Mutating a nanobody against the KH domain of Era

The target is the KH type-2 domain of the GTPase Era from Staphylococcus aureus.

Target sequence: TSEEIPHAIGVNVDRMVKESEDRVHIEATIYVERDSQKGIVIGKGGKKLKEVGKRARRDIEMLLGSKVYLELWVKVQR

Starting nanobody, numbered sequentially along the chain: QVQLVESGGGLVQAGGSLRLSCAASGYTSGIIGYGWFRQAPGKEREGVAAMFFSGGLELYADSVKGRFTISRDKGKNTVYLQMDSLKPEDTATYYCAALQRLSPSKKYRHWGQGTQVTVSS

Structure prediction before any mutation:
């Protein structure tokens, strides 16, 4: 978990909506403890978060058998 | 190679609970996640819940969120679906699936045989 999403203390799926027979929209939030950790998880120019999302999207697509639009957010624990 | 066997289905009254089990056997190396699907007569199979081990990601269809919970035992060869507050609309054959990744070019999705869940009003 820390190797893929360092400093994450949890992940919540905020919304999962079937947009069509072969398409699913997923919104998920990665929680961290502090603002400084938020920058680390996102990475420079958002590159780290983008890579995490790409890998997760592919695995979810394979298991579900549907195309997936995945949006990831990083928030400090509420 | 990977065999998945579901159990725990049955007849239950609305508002009741059931716990489905999915036992994995055979060559289970490389399994990275499980899913539960369901199919009612005359309808397409739909995803109900999924879990991926890395990152602890759990997904639920909106129709079951808050009522169903996916989990697995410590041996990691059995995955569960706890179904609470059941409704007649949950009536379906429930299937377990496993996603196995052996290499970047060898990915497999395996299916169980299904277990029937019937929720009466």
């Amino acid at each position: 978990t820390s190797e893929e999403i360092p400093h994450a203390i949890g992940v919540n799926v905020d919304r999962m909506v079937k947009e069509s027979e072969d398409r699913v929209h997923i919104e998920a939030t990665i929680y961290v403890e502090r603002d400084s950790q938020k920058g680390i998880v996102i990475g420079k120019g958002g590159k780290k978060l983008k890579e995490v999302g790409k890998r997760a999207r592919r695995d979810i697509e394979m298991l579900l058998g549907s195309k997936v639009y995945l949006e990831l957010w990083v928030k400090v624990q509420r | 190679q990977v065999q998945l066997v579901e159990s725990g289905g049955g007849l239950v009254q609305a508002g009741g609970s059931l716990r489905l089990s999915c036992a994995a056997s055979g060559y289970t190396s490389g399994i990275i996640g499980y899913g539960w699907f369901r199919q009612a007569p005359g309808k397409e199979r739909e995803g109900v819940a999924a879990m991926f081990f890395s990152g602890g990601l759990e997904l639920y269809a909106d129709s079951v969120k808050g009522r169903f919970t996916i989990s697995r035992d410590k041996g990691k060869n059995t995955v569960y679906l706890q179904m609470d507050s059941l409704k007649p609309e949950d009536t379906a054959t429930y299937y377990c699936a496993a996603l196995q990744r052996l290499s970047p070019s060898k990915k497999y999705r395996h299916w169980g045989q299904g277990t029937q869940v019937t929720v009466s009003s």

Every structure and binding effect here is a prediction, presumably a sensible one, and none is measured.

Step 1. In the starting template, binder Y34 grazes target L63, F52 rests on target D59, I60 and L63, S54 hydrogen-bonds to target E4, and L59 lies against target V13, I26 and I60. What follows from Y to P at position 34, F to L at 52, S to D at 54 and L to M at 59?

Result: The mutations are predicted to diminish binding, and no reliable pose emerges. Leucine may cover less of the target helix, and aspartate may repel target E4.

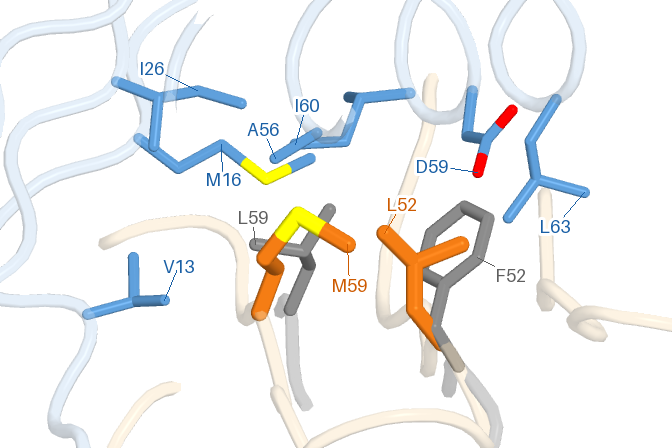
L to M at 59 and F to L at 52 (old gray, new orange), with target V13, I26, I60 and L63 (blue). Each close-up shows one of several predicted models, with close polar atoms joined by dashes; the discussion ignores those that don't recur across predictions.

Step 2. Binder I32 touches target D59, Y34 grazes target L63, L99 covers target D59, M62 and L63, and R109 hydrogen-bonds to the target backbone at L63 and L64. What about I to L at position 32, Y to L at 34, L to N at 99 and R to E at 109?

Result: Predicted binding diminishes sharply. With no dependable pose, lost nonpolar packing and charge reversal are only possible causes.

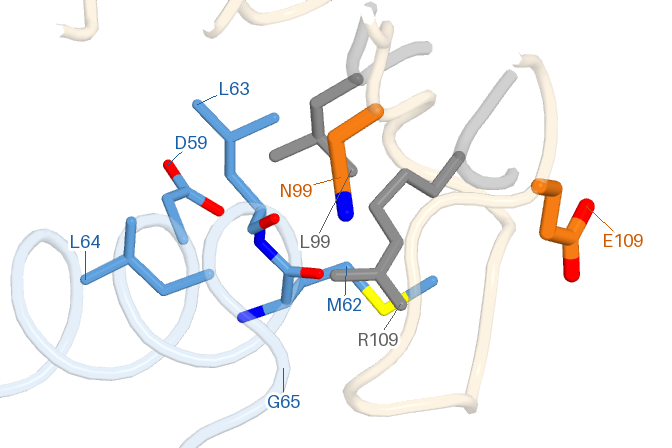
L to N at 99 and R to E at 109, near target M62, L63 and L64.

Step 3. Binder G35 skims target L63, S54 bonds to target E4, and L99 covers target D59, M62 and L63. How do G to I at position 35, S to V at 54 and L to K at 99 fare?

Result: They are predicted to diminish binding greatly, leaving the placement uncertain. Crowding at 35 or a charge against nonpolar residues could be responsible.

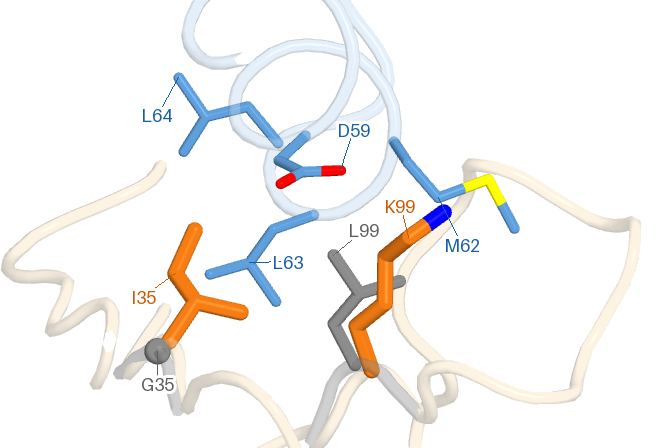
L to K at 99 and G to I at 35, near target M62 and L63.

Step 4. Binder G35 and Y108 brush target L63 and M62 respectively, L99 contacts both, and L57 meets target I60. What comes of G to S at position 35, L to M at 57, L to F at 99 and Y to F at 108?

Result: Binding is predicted to diminish. There is no trustworthy pose to show why.

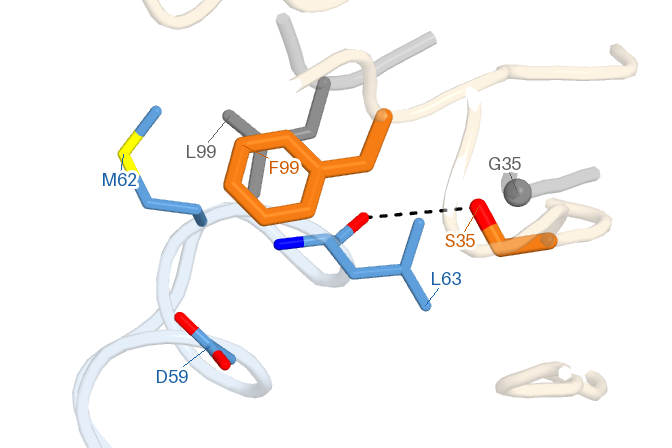
L to F at 99 and G to S at 35, near target D59, M62 and L63.

Step 5. Binder A97 just reaches target L63, while L99 and Y108 adjoin target M62. What if A to G at position 97 accompanies L to F at 99 and Y to F at 108?

Result: Modelled binding diminishes steeply, without a settled pose. Both variants with F99 lose ground, so its ring may fit poorly, though both also carry F108.

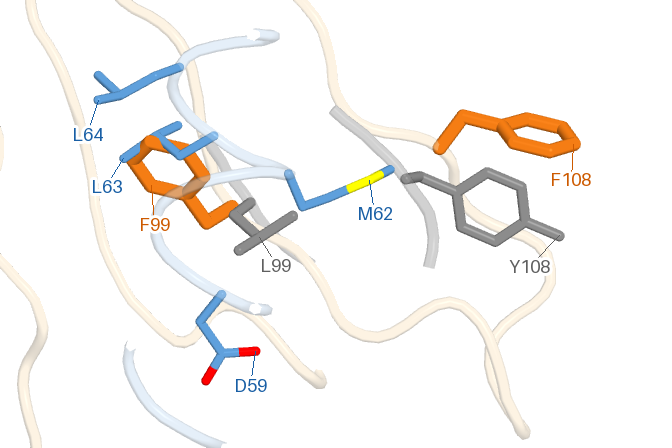
L to F at 99 and Y to F at 108, near target M62 and L63.

Step 6. Binder R109 leans on target L63 and bonds to the backbone there and at L64. What does R to D at position 109 do alone?

Result: This mutation is predicted to diminish binding severely, and the pose becomes unreliable. Short, acidic aspartate probably cannot replace arginine as a donor to the carbonyls at the target helix's end.

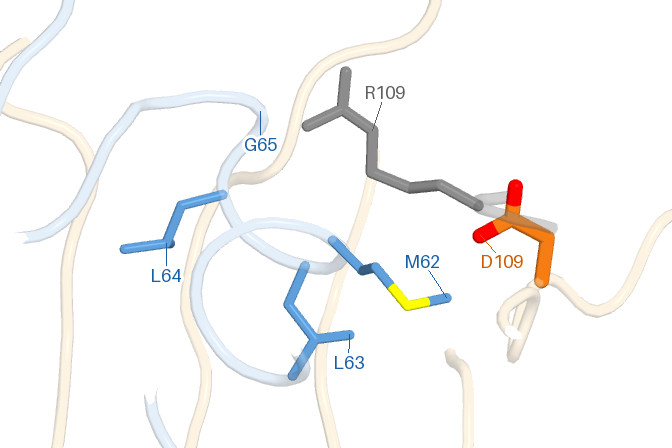
R to D at 109, near target L63, L64 and G65.

Step 7. Binder S29 and S105 lack lasting contacts, while K107 and Y108 brush target M62. What happens with S to F at position 29, S to N at 105, K to P at 107 and Y to K at 108?

Result: Predicted binding is about unchanged, and the template stays. N105 gains a backbone hydrogen bond with target R58 and P107 settles against target M62, but F29 and K108 hold no contact. Gains and losses may cancel.

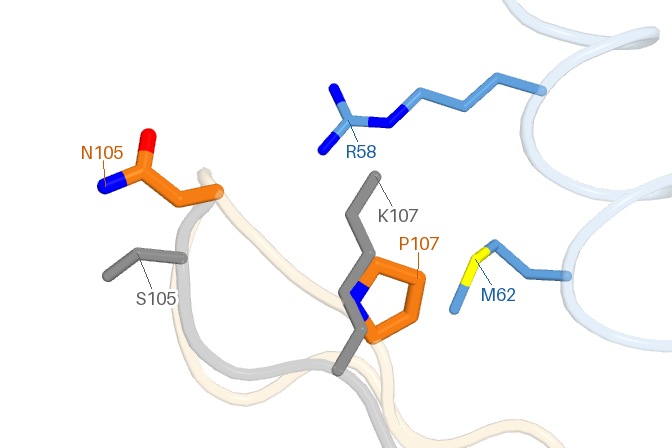
K to P at 107 and S to N at 105, near target R58 and M62.

Step 8. Binder F53 has no stable partner, G55 skims target T1 and V11, and L99 covers target D59, M62 and L63. What follows from F to H at position 53, G to M at 55 and L to V at 99?

Result: The set is predicted to boost binding greatly and becomes the template. M55 nestles among target I5, I30, V52, A56 and L72, H53 grazes target E3, and V99 keeps target M62 and L63. Binder L59 loses target V13 and I60. Filling a hydrophobic pocket with flexible methionine is a plausible contribution, though it is not tested alone.

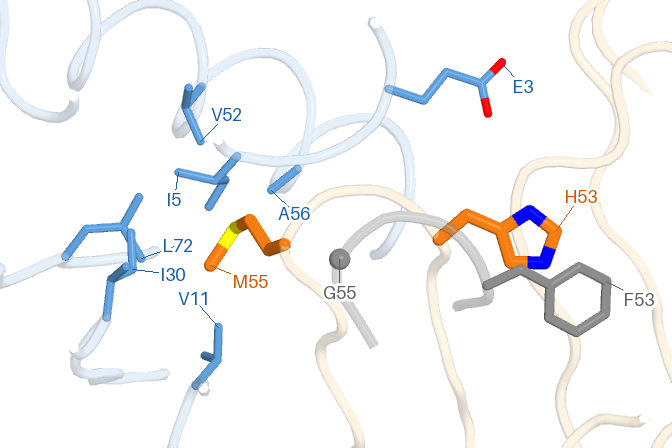
G to M at 55 and F to H at 53, near target E3, I5, I30 and L72.

Step 9. Binder G35 lies just within reach of target L63. How does G to F at position 35 fare?

Result: Expected binding diminishes drastically, with no credible pose. Every larger residue tried here appears in a losing design, suggesting little room.

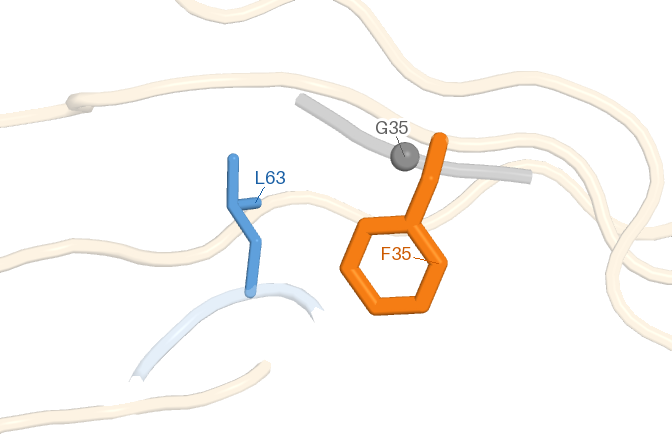
G to F at 35, near target L63.

Step 10. Binder H53 grazes target E3, M55 fills the pocket, and K107 rests on target M62. What about H to F at position 53, M to G at 55 and K to Y at 107?

Result: These are predicted to diminish binding. Y107 contacts target R58, D59 and M62 and hydrogen-bonds to D59, but G55 only skims target I5, G10 and V11. Emptying the pocket probably outweighs the additions.

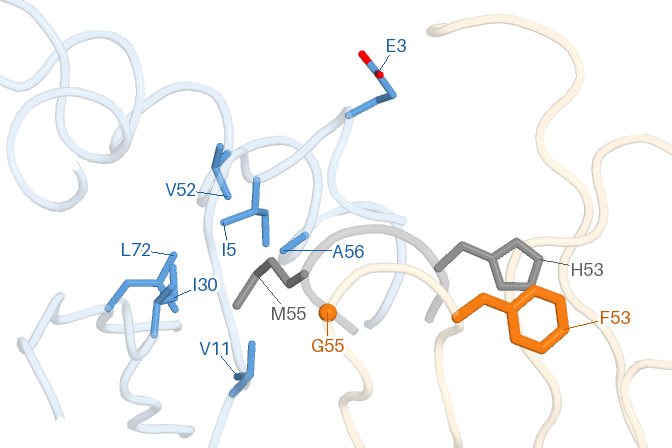
M to G at 55 and H to F at 53, near target E3, I5, I30 and L72.

Step 11. Binder R109 lies against target L63 and bonds to its backbone. What does R to Y at position 109 do?

Result: Binding is predicted to diminish greatly. Y109 keeps the backbone bond and meets target M62, so contacts alone do not explain the loss. Arginine's positive charge may suit the helix's partially negative end.

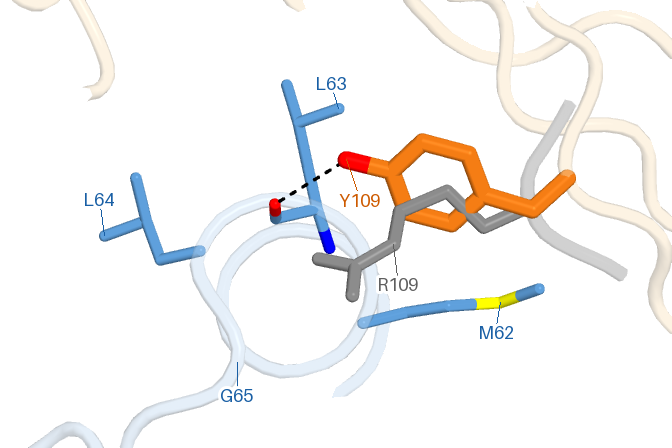
R to Y at 109, near target M62, L63 and L64.

Step 12. Binder Y34 and A50 lightly touch target L63, and Q100 brushes target M62. What comes of Y to W at position 34, A to V at 50 and Q to R at 100?

Result: Computed binding diminishes sharply. V50 presses on target L63, W34 still grazes it, R100 loses contact, and binder K107 gains a salt bridge with target D59. These contacts offer no clear explanation.

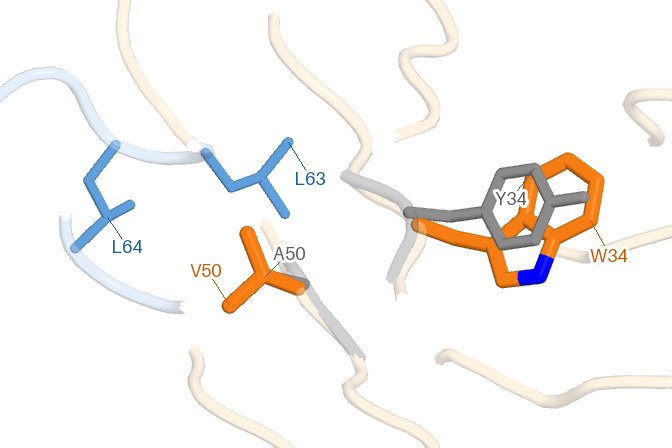
A to V at 50 and Y to W at 34, near target L63 and L64.

Step 13. Binder I32 sits against target D59 and M62. What happens with I to T at position 32?

Result: The mutation is predicted to boost binding and joins the template. T32 stays against target D59 and adds a hydrogen bond. A hydroxyl likely suits that carboxylate better than hydrocarbon does.

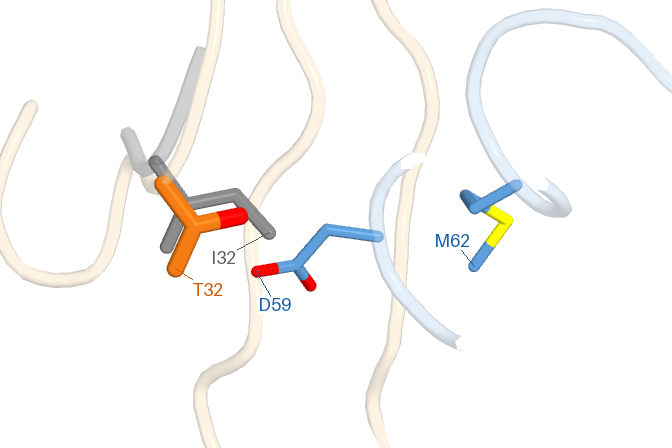
I to T at 32, near target D59 and M62.

Step 14. Binder F52 covers target D59, I60 and L63, L57 meets target V13 and I60, and A97 skims target L63. How do F to R at position 52, L to D at 57 and A to V at 97 fare?

Result: They are predicted to diminish binding severely, and no firm pose remains. Burying charges around target I60 is probably costly.

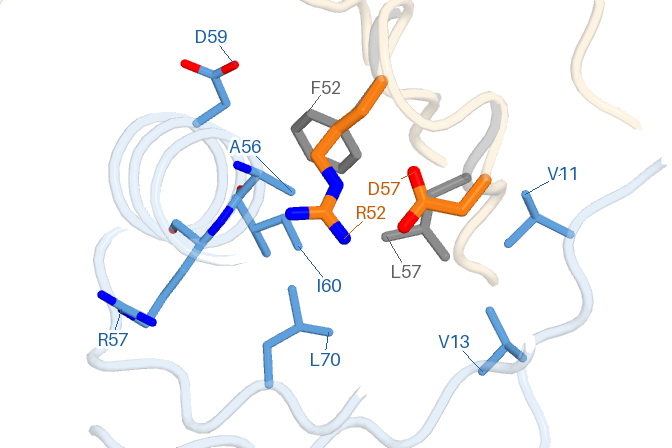
F to R at 52 and L to D at 57, near target V13, D59 and I60.

Step 15. Binder S54 brushes target E3, E4, I5 and A56, L59 meets target M16 and I26, A97 skims target L63, and K107 rests on target M62. What about S to M at position 54, L to W at 59, A to W at 97 and K to V at 107?

Result: Predicted binding diminishes greatly. The pose is uncertain, but two tryptophans may overcrowd the interface.

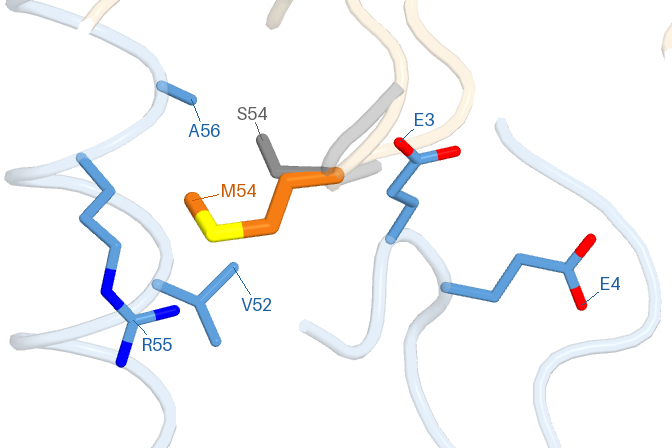
S to M at 54, near target E3, E4 and A56.

Step 16. Light contacts link binder Y34 to target L63, S54 to target E3, E4, I5 and A56, and E58 to target V13. Binder R101 forms a salt bridge with target D59. What follows from Y to E at position 34, S to R at 54, E to Y at 58 and R to Q at 101?

Result: Together they are predicted to boost binding, and all enter the template. R54 forms salt bridges with target E4 and D59 and backbone hydrogen bonds with target S2, E3 and E4. E34, Y58 and Q101 touch only lightly. The new network plausibly outweighs the lost bridge and repulsion from nearby target R55.

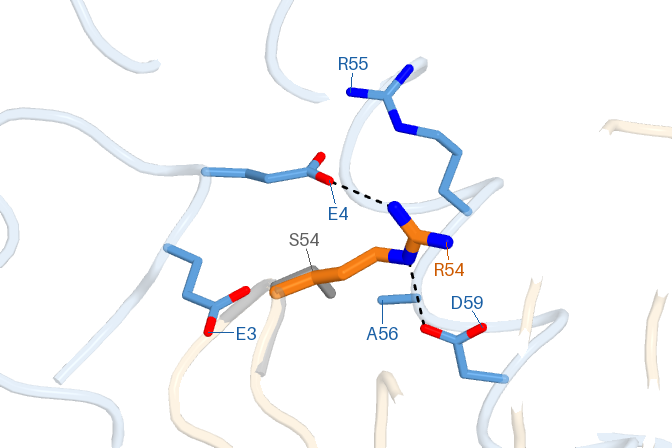
S to R at 54, near target E3, E4, R55 and D59.

Step 17. Binder H53 pairs backbones with target E3, R54 bridges target E4 and D59, V99 contacts target M62 and L63, and K107 meets target M62 near R58. What comes of H to S at position 53, R to S at 54, V to I at 99 and K to F at 107?

Result: Binding is predicted to diminish. S53 loses contact and S54 touches only faintly, while I99 adds target D59 and F107 lies against target R58. The extra packing apparently cannot replace the polar network.

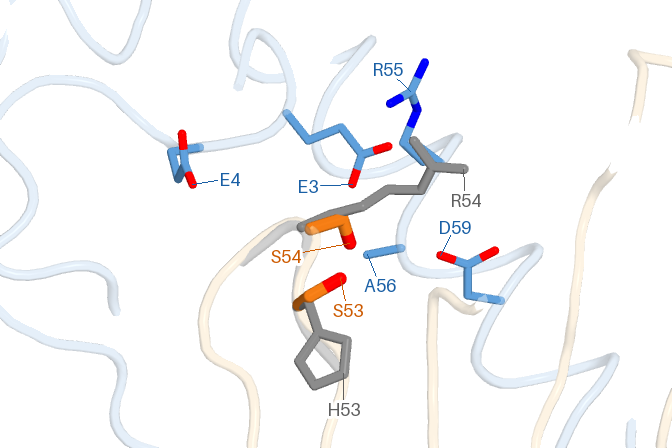
R to S at 54 and H to S at 53, near target E3, E4 and D59.

The best design is the template from step 16, predicted to bind far better than the start: QVQLVESGGGLVQAGGSLRLSCAASGYTSGITGEGWFRQAPGKEREGVAAMFHRMGLYLYADSVKGRFTISRDKGKNTVYLQMDSLKPEDTATYYCAAVQQLSPSKKYRHWGQGTQVTVSS

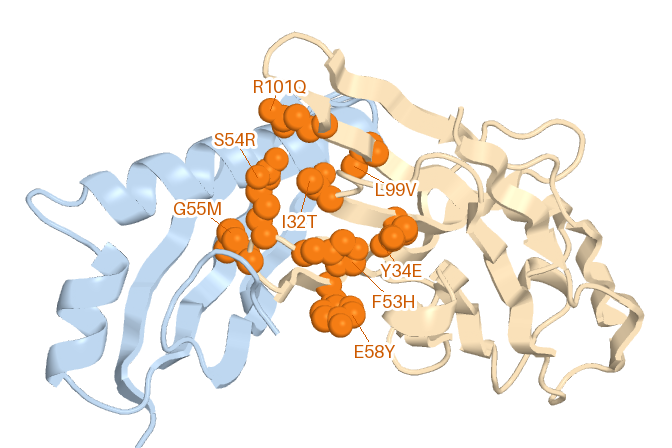
The final complex, with target pale blue, binder pale orange and mutated side chains as orange spheres.

The predictions favor a hydrophobic core: binder M55 in the pocket of target I5, I30, A56 and L72, binder F37, F52 and V99 along the target helix from I60 to L64, and binder L57 and L59 against the strand bearing target V13. Around it they favor matched polar groups: threonine at 32 for target D59, arginine at 54 for target E4 and D59, and arginine at 109 for the backbone at the helix's end. They argue against bulk at binder position 35 and replacing R109 and, less certainly because those mutations come in groups, against charges at 52 and 57 or polar or aromatic residues at 99.